Substitutions in a nanobody against a bacterial DUF1858 protein

The target is a bacterial DUF1858 domain-containing protein: MNLKNDLGSQAIQDVLTSYPEIGEILQRYDIGCVTCKVGICLLKDVVSIHGLSKEDEAGIEAEINDYLTSKAA

The starting binder is a nanobody (VHH) of 124 residues: QVQLQESGGGLVQAGGSLRLSCAASGRTDSIEIIGWFRQAPGKEREFVAAINLRRDYEYDADSVKGRFAISRDNAKNTVYLQMNSLKPEDTAVYYCAADVSYHHHHHYYEEHYWGQGTQVTVSS

Structure prediction before any mutation:
């Protein structure tokens, strides 16, 4: 998974603090809210441990990268 | 509602092997993912490996890829971490964690439960 701004290598808690809309993207793919977790997993690892299809993983990648592009503009 | 107990830690020489166990009890039928994390002295806790029980899928962090393998015993609700080719930098407290998933009011939720940890020490 290739995410802009090296975001795949950032802790999920930090990602969601900076970019809450990414949480909504993940929710649509049944990657749920973390209610009691410190959020220490990297974003790429959180996505990978859910064992999604290649199509769904590519969809997440595209949606996140599109969001990041719109934010930078 | 989920209790986790780690075991199998200890002292081992570099290049050696060790097998950690994580025994789950309570509402184990609701667990989606079981994973292993570790925390070395003075460092932040880091992800090691996970198994998605719903999809029967294993995933290892890059730092341990090819050396560690996660597996499970369906009959006993136990997950194992086989650790091979151990290095001094693998020295840490190893924690297992369970990720429990459910739907509530059209939202998908994941809650996490942690064990107390087991010490692994790799001597040179």

The site centres on a short target strand, Cys33 to Cys36, flanked by loops that include Asp30 to Gly32 and Lys37 to Leu42. Nearby helical segments supply Gln27, the charged Lys44 and Asp45, the hydrophobic Val46 and Ile49, and His50. Numbering runs sequentially along each chain and follows no antibody scheme.

Structures and outcomes alike are computed rather than measured, with each effect drawn from a comparison of modelled interfaces. Every trial is built on, and compared with, the best design so far, called the parent sequence.

Trial 1 is Y57P/Y59F/Y109H, which replaces two binder tyrosines in CDR2 and one in CDR3. The starting design has no reliable placement on the target, so none of its residues can be assigned contacts. The combination is predicted to be damaging. The variant cannot be placed either. Proline restricts the backbone and phenylalanine lacks tyrosine's hydroxyl, but neither change can be tied to the result.

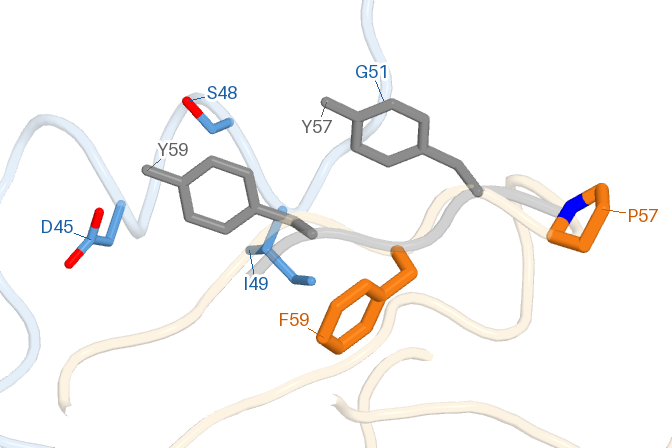
Binder substitutions Y59F and Y57P with target Asp45, Ser48, Ile49 and Gly51; in close-ups, old side chains are gray, new ones orange and target residues blue. These views use one predicted model apiece and draw its polar contacts as dashes; the discussion ignores those that don't recur across predictions.

Trial 2, I33L/A50V, reshapes an aliphatic side chain in CDR1 and enlarges one in CDR2. Predicted affinity falls. Both substitutions are chemically conservative, and with the binding mode still uncertain, no contact accounts for the loss.

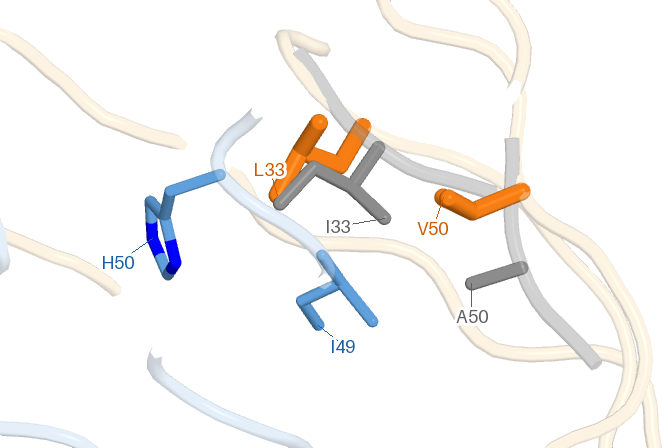
Binder substitutions I33L and A50V with target Ile49 and His50.

Trial 3 moves to CDR3 with H107S/E110M, trading a ring for a small hydroxyl group and an acid for a flexible hydrophobic chain. The pair is expected to hurt. No dependable complex emerges to show which substitution matters.

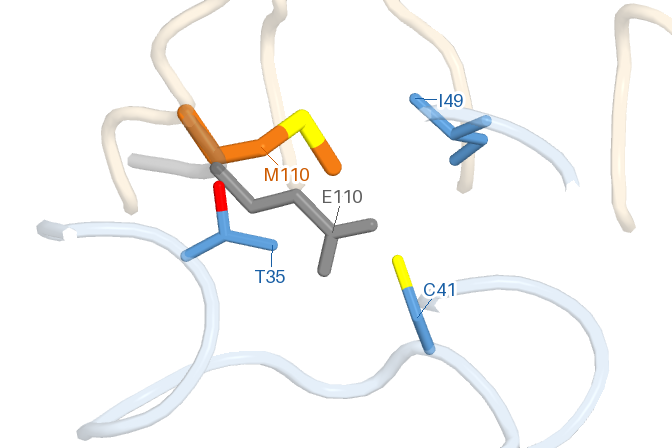
E110M with target Thr35, Cys41 and Ile49, the old binder overlaid on the new pose.

In trial 4, N52T/H107Y puts a branched polar residue in CDR2 and a larger aromatic ring in CDR3. This is predicted to destabilize the complex. The binder's position remains unresolved, as does the cause.

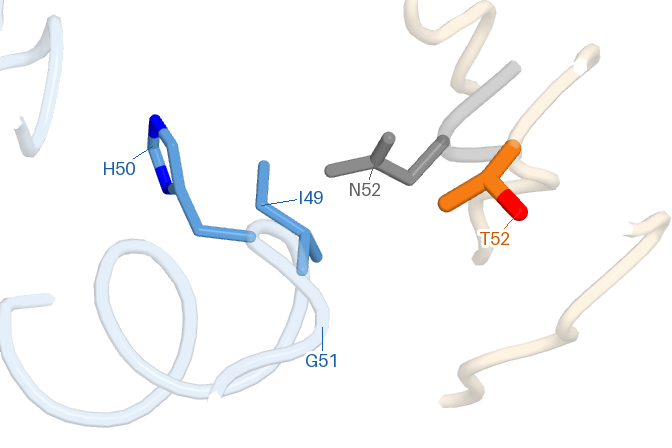
N52T with target Ile49, His50 and Gly51.

Trial 5, E32S/Y108M/E110K, removes an acid from CDR1, while CDR3 loses a ring and has one charge reversed. The set is expected to reduce affinity. The binder is now more positive, but without a trustworthy pose we cannot blame charge.

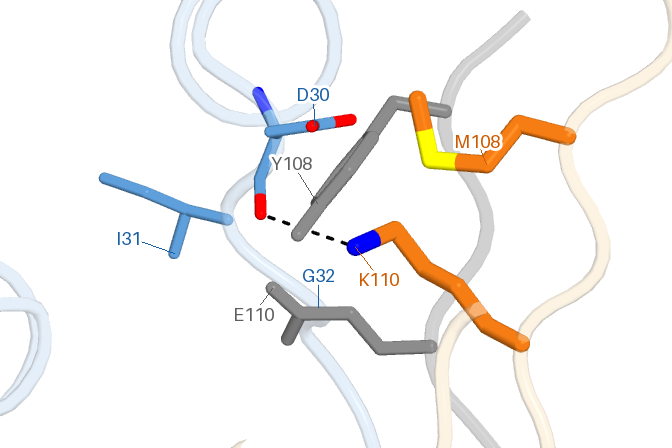
E110K and Y108M with target Asp30, Ile31 and Gly32, the old binder overlaid on the new pose.

Trial 6, N52R/Y57A/H112K, brings basic side chains into CDR2 and CDR3 and trims a CDR2 tyrosine to alanine. Predicted affinity falls, and there are again no reliable contacts to interpret.

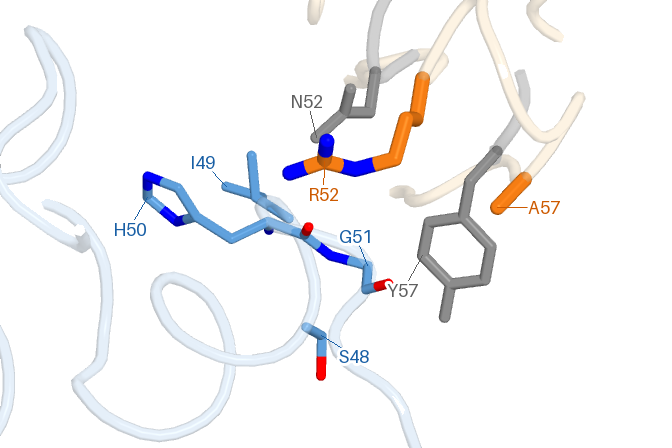
N52R and Y57A with target Ser48, Ile49, His50 and Gly51.

Trial 7 is N52D/Y108F/Y109H, which turns a CDR2 amide into an acid and alters neighbouring rings in CDR3. Together they are predicted to be damaging. The model still cannot say where the binder sits.

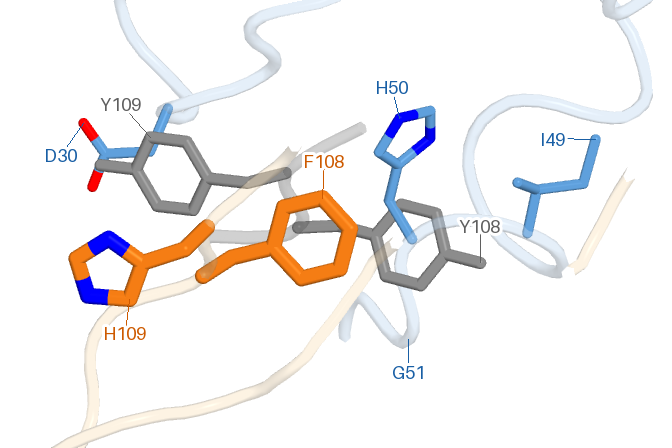
Y108F and Y109H with target Asp30, Ile49, His50 and Gly51, the old binder overlaid on the new pose.

Trial 8, S101G/Y109E, gives CDR3 more backbone freedom and an acid in place of a tyrosine. The pair is predicted to be tolerated, with about no change, and the parent sequence is kept. Neither Gly101 nor Glu109 of the binder makes a consistent contact with the target, which fits a neutral result.

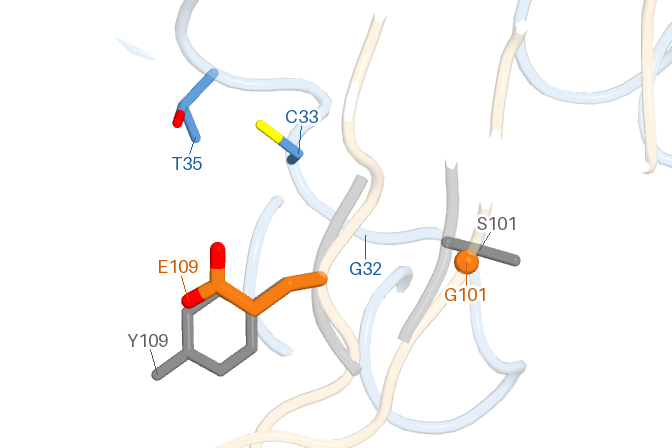
Y109E and S101G with target Gly32, Cys33 and Thr35.

Trial 9, N52M/H103E/E111T, makes a CDR2 position hydrophobic and moves a negative charge earlier in CDR3. It is expected to hurt, and yields no settled pose to explain why. Threonine, arginine, aspartate and methionine at binder position 52 have all appeared in losing variants, though always alongside other substitutions.

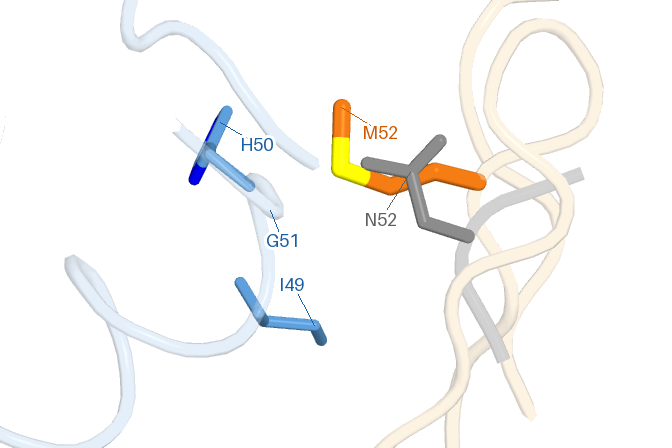
N52M with target Ile49, His50 and Gly51.

Trial 10, D99N/H112F, acts on both ends of CDR3, neutralizing an acid and replacing a polar ring with a hydrophobic one. It is predicted to stabilize the complex greatly, and the variant becomes the parent sequence.

Binder Phe112 nestles against target Val34, Cys36, Cys41, Val46 and Ile49, and its backbone hydrogen bonds to the backbone of target Thr35, Lys37 and Val38. Binder Asn99 only grazes target His50. A reasonable inference is that the phenyl ring covers a hydrophobic patch while the main chain pairs along the target strand. Removing the charge at position 99 may also make that arrangement easier to adopt, so the credit belongs to the pair.

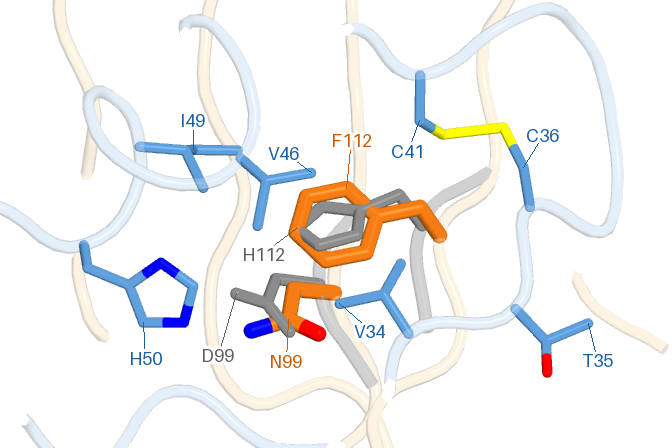
H112F and D99N with target Val34, Cys36, Cys41, Val46, Ile49 and His50, the old binder overlaid on the new pose.

Trial 11 is L53F/Y109E/F112D. In the parent sequence, CDR2 Leu53 has no persistent target contact, Tyr109 rests on target Cys33, and Phe112 occupies the hydrophobic patch. Predicted affinity falls sharply. The binder no longer has a reliable placement. One likely contributor is Asp112, since moving a carboxylate from water into nonpolar surroundings is costly.

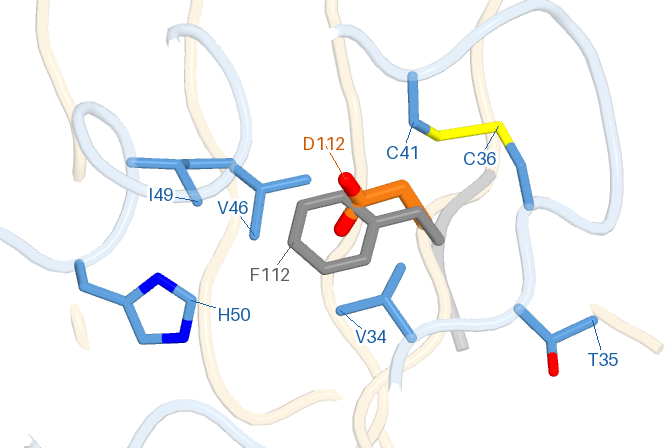
F112D with target Val34, Cys36, Cys41, Val46 and Ile49, the variant overlaid on the earlier design's pose.

Trial 12, Y109E/F112D, replaces the same rings on target Cys33 and the hydrophobic patch while leaving binder Leu53 alone. It is predicted to be severely damaging. The pose is lost again, so L53F is not needed for the collapse. Two new acids in an already acidic stretch of CDR3 may be hard to accommodate. Y109E was tolerated in trial 8, but that parent had no defined interface to lose, so Asp112 cannot be singled out.

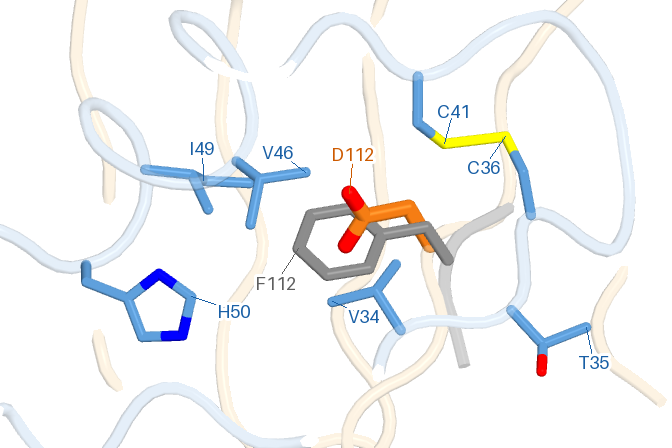
F112D, overlaid on the earlier design's pose, with target Val34 to Cys36, Cys41, Val46, Ile49 and His50.

Trial 13 is G35P/N99Y/F112L. Binder Gly35 in CDR1 lightly brushes target Ile49, Asn99 does the same to target His50, and Phe112 lies on the patch. The set is expected to reduce affinity greatly.

All three new residues touch target Ile49. Leu112 also meets target Cys41 and keeps backbone bonds to Thr35 and Lys37, but covers less of the patch. Elsewhere, binder Glu44 loses its salt bridge to target Lys44, binder Phe47 leaves target Ile49, and binder Tyr108 loses its backbone hydrogen bond to target Gln27. Crowding around Ile49, or strain from the proline, may shift the binder. New local contacts can come at the expense of others across the interface.

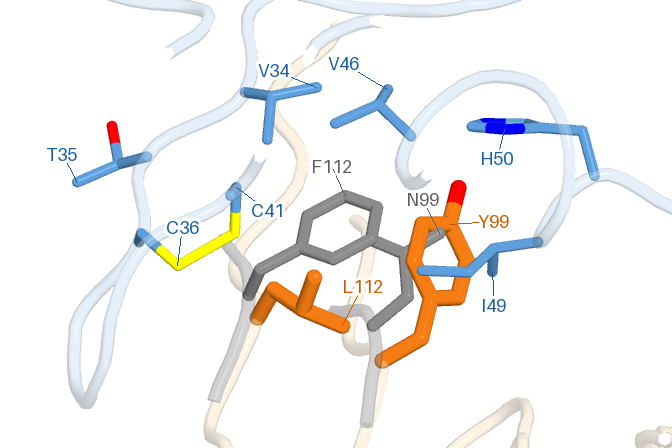
F112L and N99Y with target Val34, Thr35, Cys36, Cys41, Val46, Ile49 and His50.

Trial 14, Y108K/Y109Q/F112N, exchanges three CDR3 rings for polar side chains. Binder Tyr108 lies against target Asp30, Ile31 and Gly32, with its backbone bonded to Gln27 and Cys33. Binder Tyr109 touches target Cys33, and Phe112 covers the patch. The combination is expected to enhance affinity, and it is carried forward with Asn99 as the new parent sequence.

Lys108 keeps those backbone bonds and adds a salt bridge to target Asp30 and a hydrogen bond to that residue's backbone. Gln109 only skims target Gly32 and Cys33. Asn112 contacts target Val34 and Cys41 and still pairs with the backbone of Thr35 and Lys37, while binder Ile33 gains contact with target His50. The new charge pair plausibly offsets the reduced hydrophobic packing, although no variant isolates it. In this setting, position 112 evidently does not need a ring.

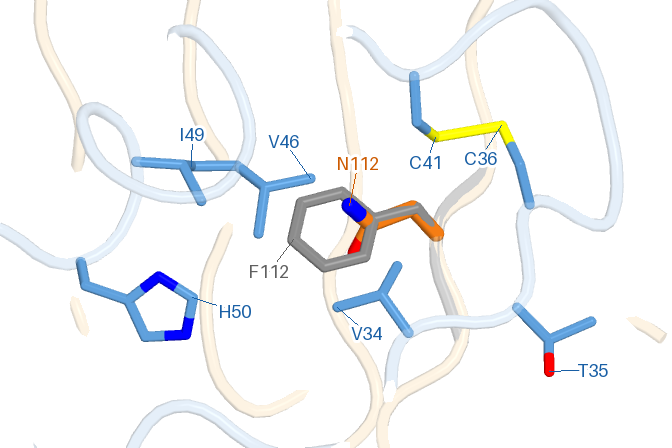
F112N with target Val34, Thr35, Cys36, Cys41, Val46, Ile49 and His50.

Trial 15 is Q109I/N112R. Binder Gln109 sits at the fringe of target Gly32 and Cys33, and Asn112 lies against target Val34 and Cys41. The pair is predicted to destabilize the complex.

Ile109 is just as peripheral as glutamine. Arg112 retains the backbone pairing and reaches target Cys36, Cys41 and Ile49. Binder Glu110 gains packing against target His50, and binder Glu44 moves away from the like charge of target Asp6. However, binder Glu32 now approaches the like charge of target Asp30, and binder Glu44 and Arg45 lose contacts with target Lys44. The long, charged arginine may fit the patch poorly and displace the framework.

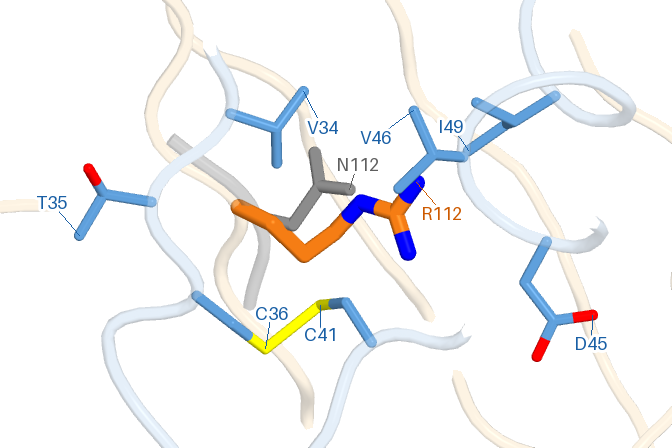
N112R with target Val34, Thr35, Cys36, Cys41, Asp45, Val46 and Ile49.

Trial 16, K108R/Y113V, changes the CDR3 lysine paired with target Asp30 and the CDR3 tyrosine lying against target Lys37 and Val38. Predicted affinity falls steeply. No dependable pose remains. Arginine preserves the charge but has a different hydrogen bonding geometry, and valine may be too short to replace tyrosine's packing. Either or both could be responsible.

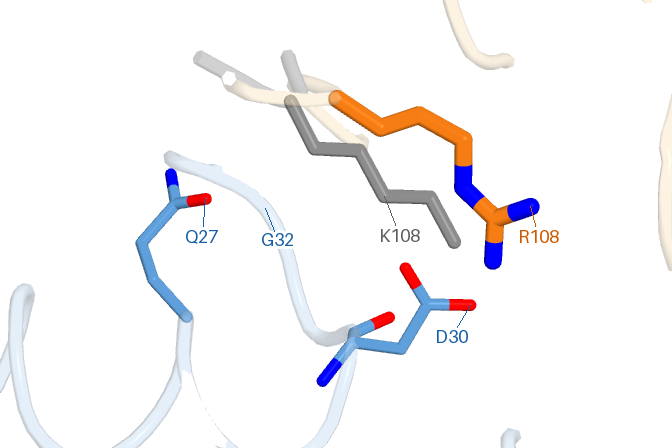
K108R with target Gln27, Asp30 and Gly32, the variant overlaid on the earlier design's pose.

Trial 17 is Q109K/E110S. Binder Gln109 makes only glancing contact. Binder Glu110 lies against target Ile31, Gly32 and Val34, hydrogen bonds to His50 and the backbone of Gly32, and pairs its own backbone with Cys33 and Thr35. These substitutions are expected to hurt badly. The binder can no longer be placed with confidence. Serine probably cannot span the distance that glutamate bridges, although the added lysine may also contribute.

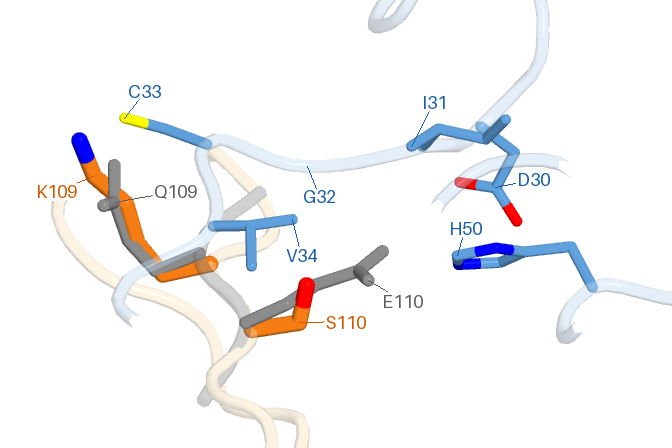
E110S and Q109K with target Asp30 to Val34 and His50, the variant overlaid on the earlier design's pose.

Trial 18, K108W/E110S, replaces the binder's partner for target Asp30 along with its link to target Gly32 and His50. It is predicted to destabilize the complex greatly. The pose again becomes uncertain. Tryptophan cannot form the salt bridge, and a second large loss involving E110S suggests that the glutamate matters, though that substitution is never tested alone.

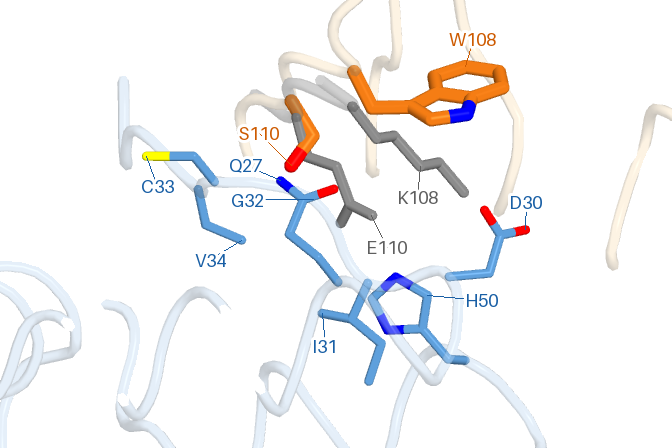
E110S and K108W with target Gln27, Asp30 to Val34 and His50, the variant overlaid on the earlier design's pose.

The best design overall comes from trial 14 and carries D99N/Y108K/Y109Q/H112N relative to the start. Its interface is modelled with confidence, and its predicted affinity is far higher than that of the starting design.

Its sequence is: QVQLQESGGGLVQAGGSLRLSCAASGRTDSIEIIGWFRQAPGKEREFVAAINLRRDYEYDADSVKGRFAISRDNAKNTVYLQMNSLKPEDTAVYYCAANVSYHHHHHKQEENYWGQGTQVTVSS

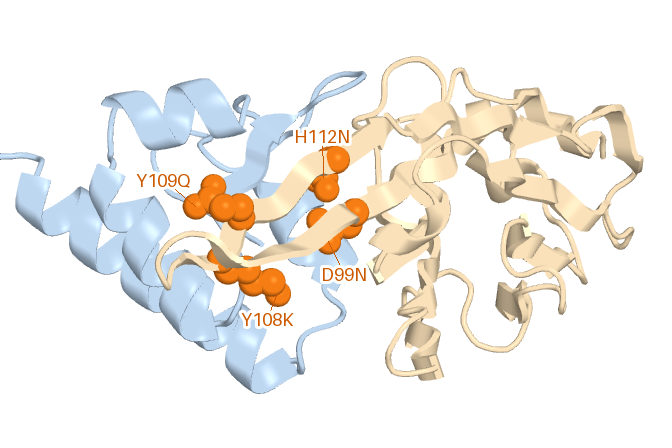
The whole final complex, with the target pale blue, the binder pale orange and the side chains that differ from the start as orange spheres.

The predictions favor a binder whose CDR3 runs along the target strand and the loop after it, with positions 108, 110, 112 and the adjoining framework Trp114 bonding backbone to backbone from target Cys33 to Val38. Along this stretch, they favor a lysine at 108 facing target Asp30, a glutamate at 110 reaching target Gly32 and His50, and a tyrosine at 113 against target Lys37 and Val38. Position 112 does best uncharged, as phenylalanine or asparagine, each seen together with Asn99. Position 109 is peripheral and accommodates glutamine.

The modelled interface also draws on residues that stay as they began. Binder Ile33, Phe37, Phe47 and Tyr59 surround target Ile49 with hydrophobic side chains, while binder Arg45 and Asp62 form salt bridges with target Asp45 and Lys54, respectively. The predictions disfavor charge at binder position 112, shortened side chains at 110 or 113, bulkier replacements for Lys108, and added bulk at 35 and 99 near target Ile49. Because every trial combines substitutions, each of these preferences is an inference that applies most safely in the sequence where it is seen.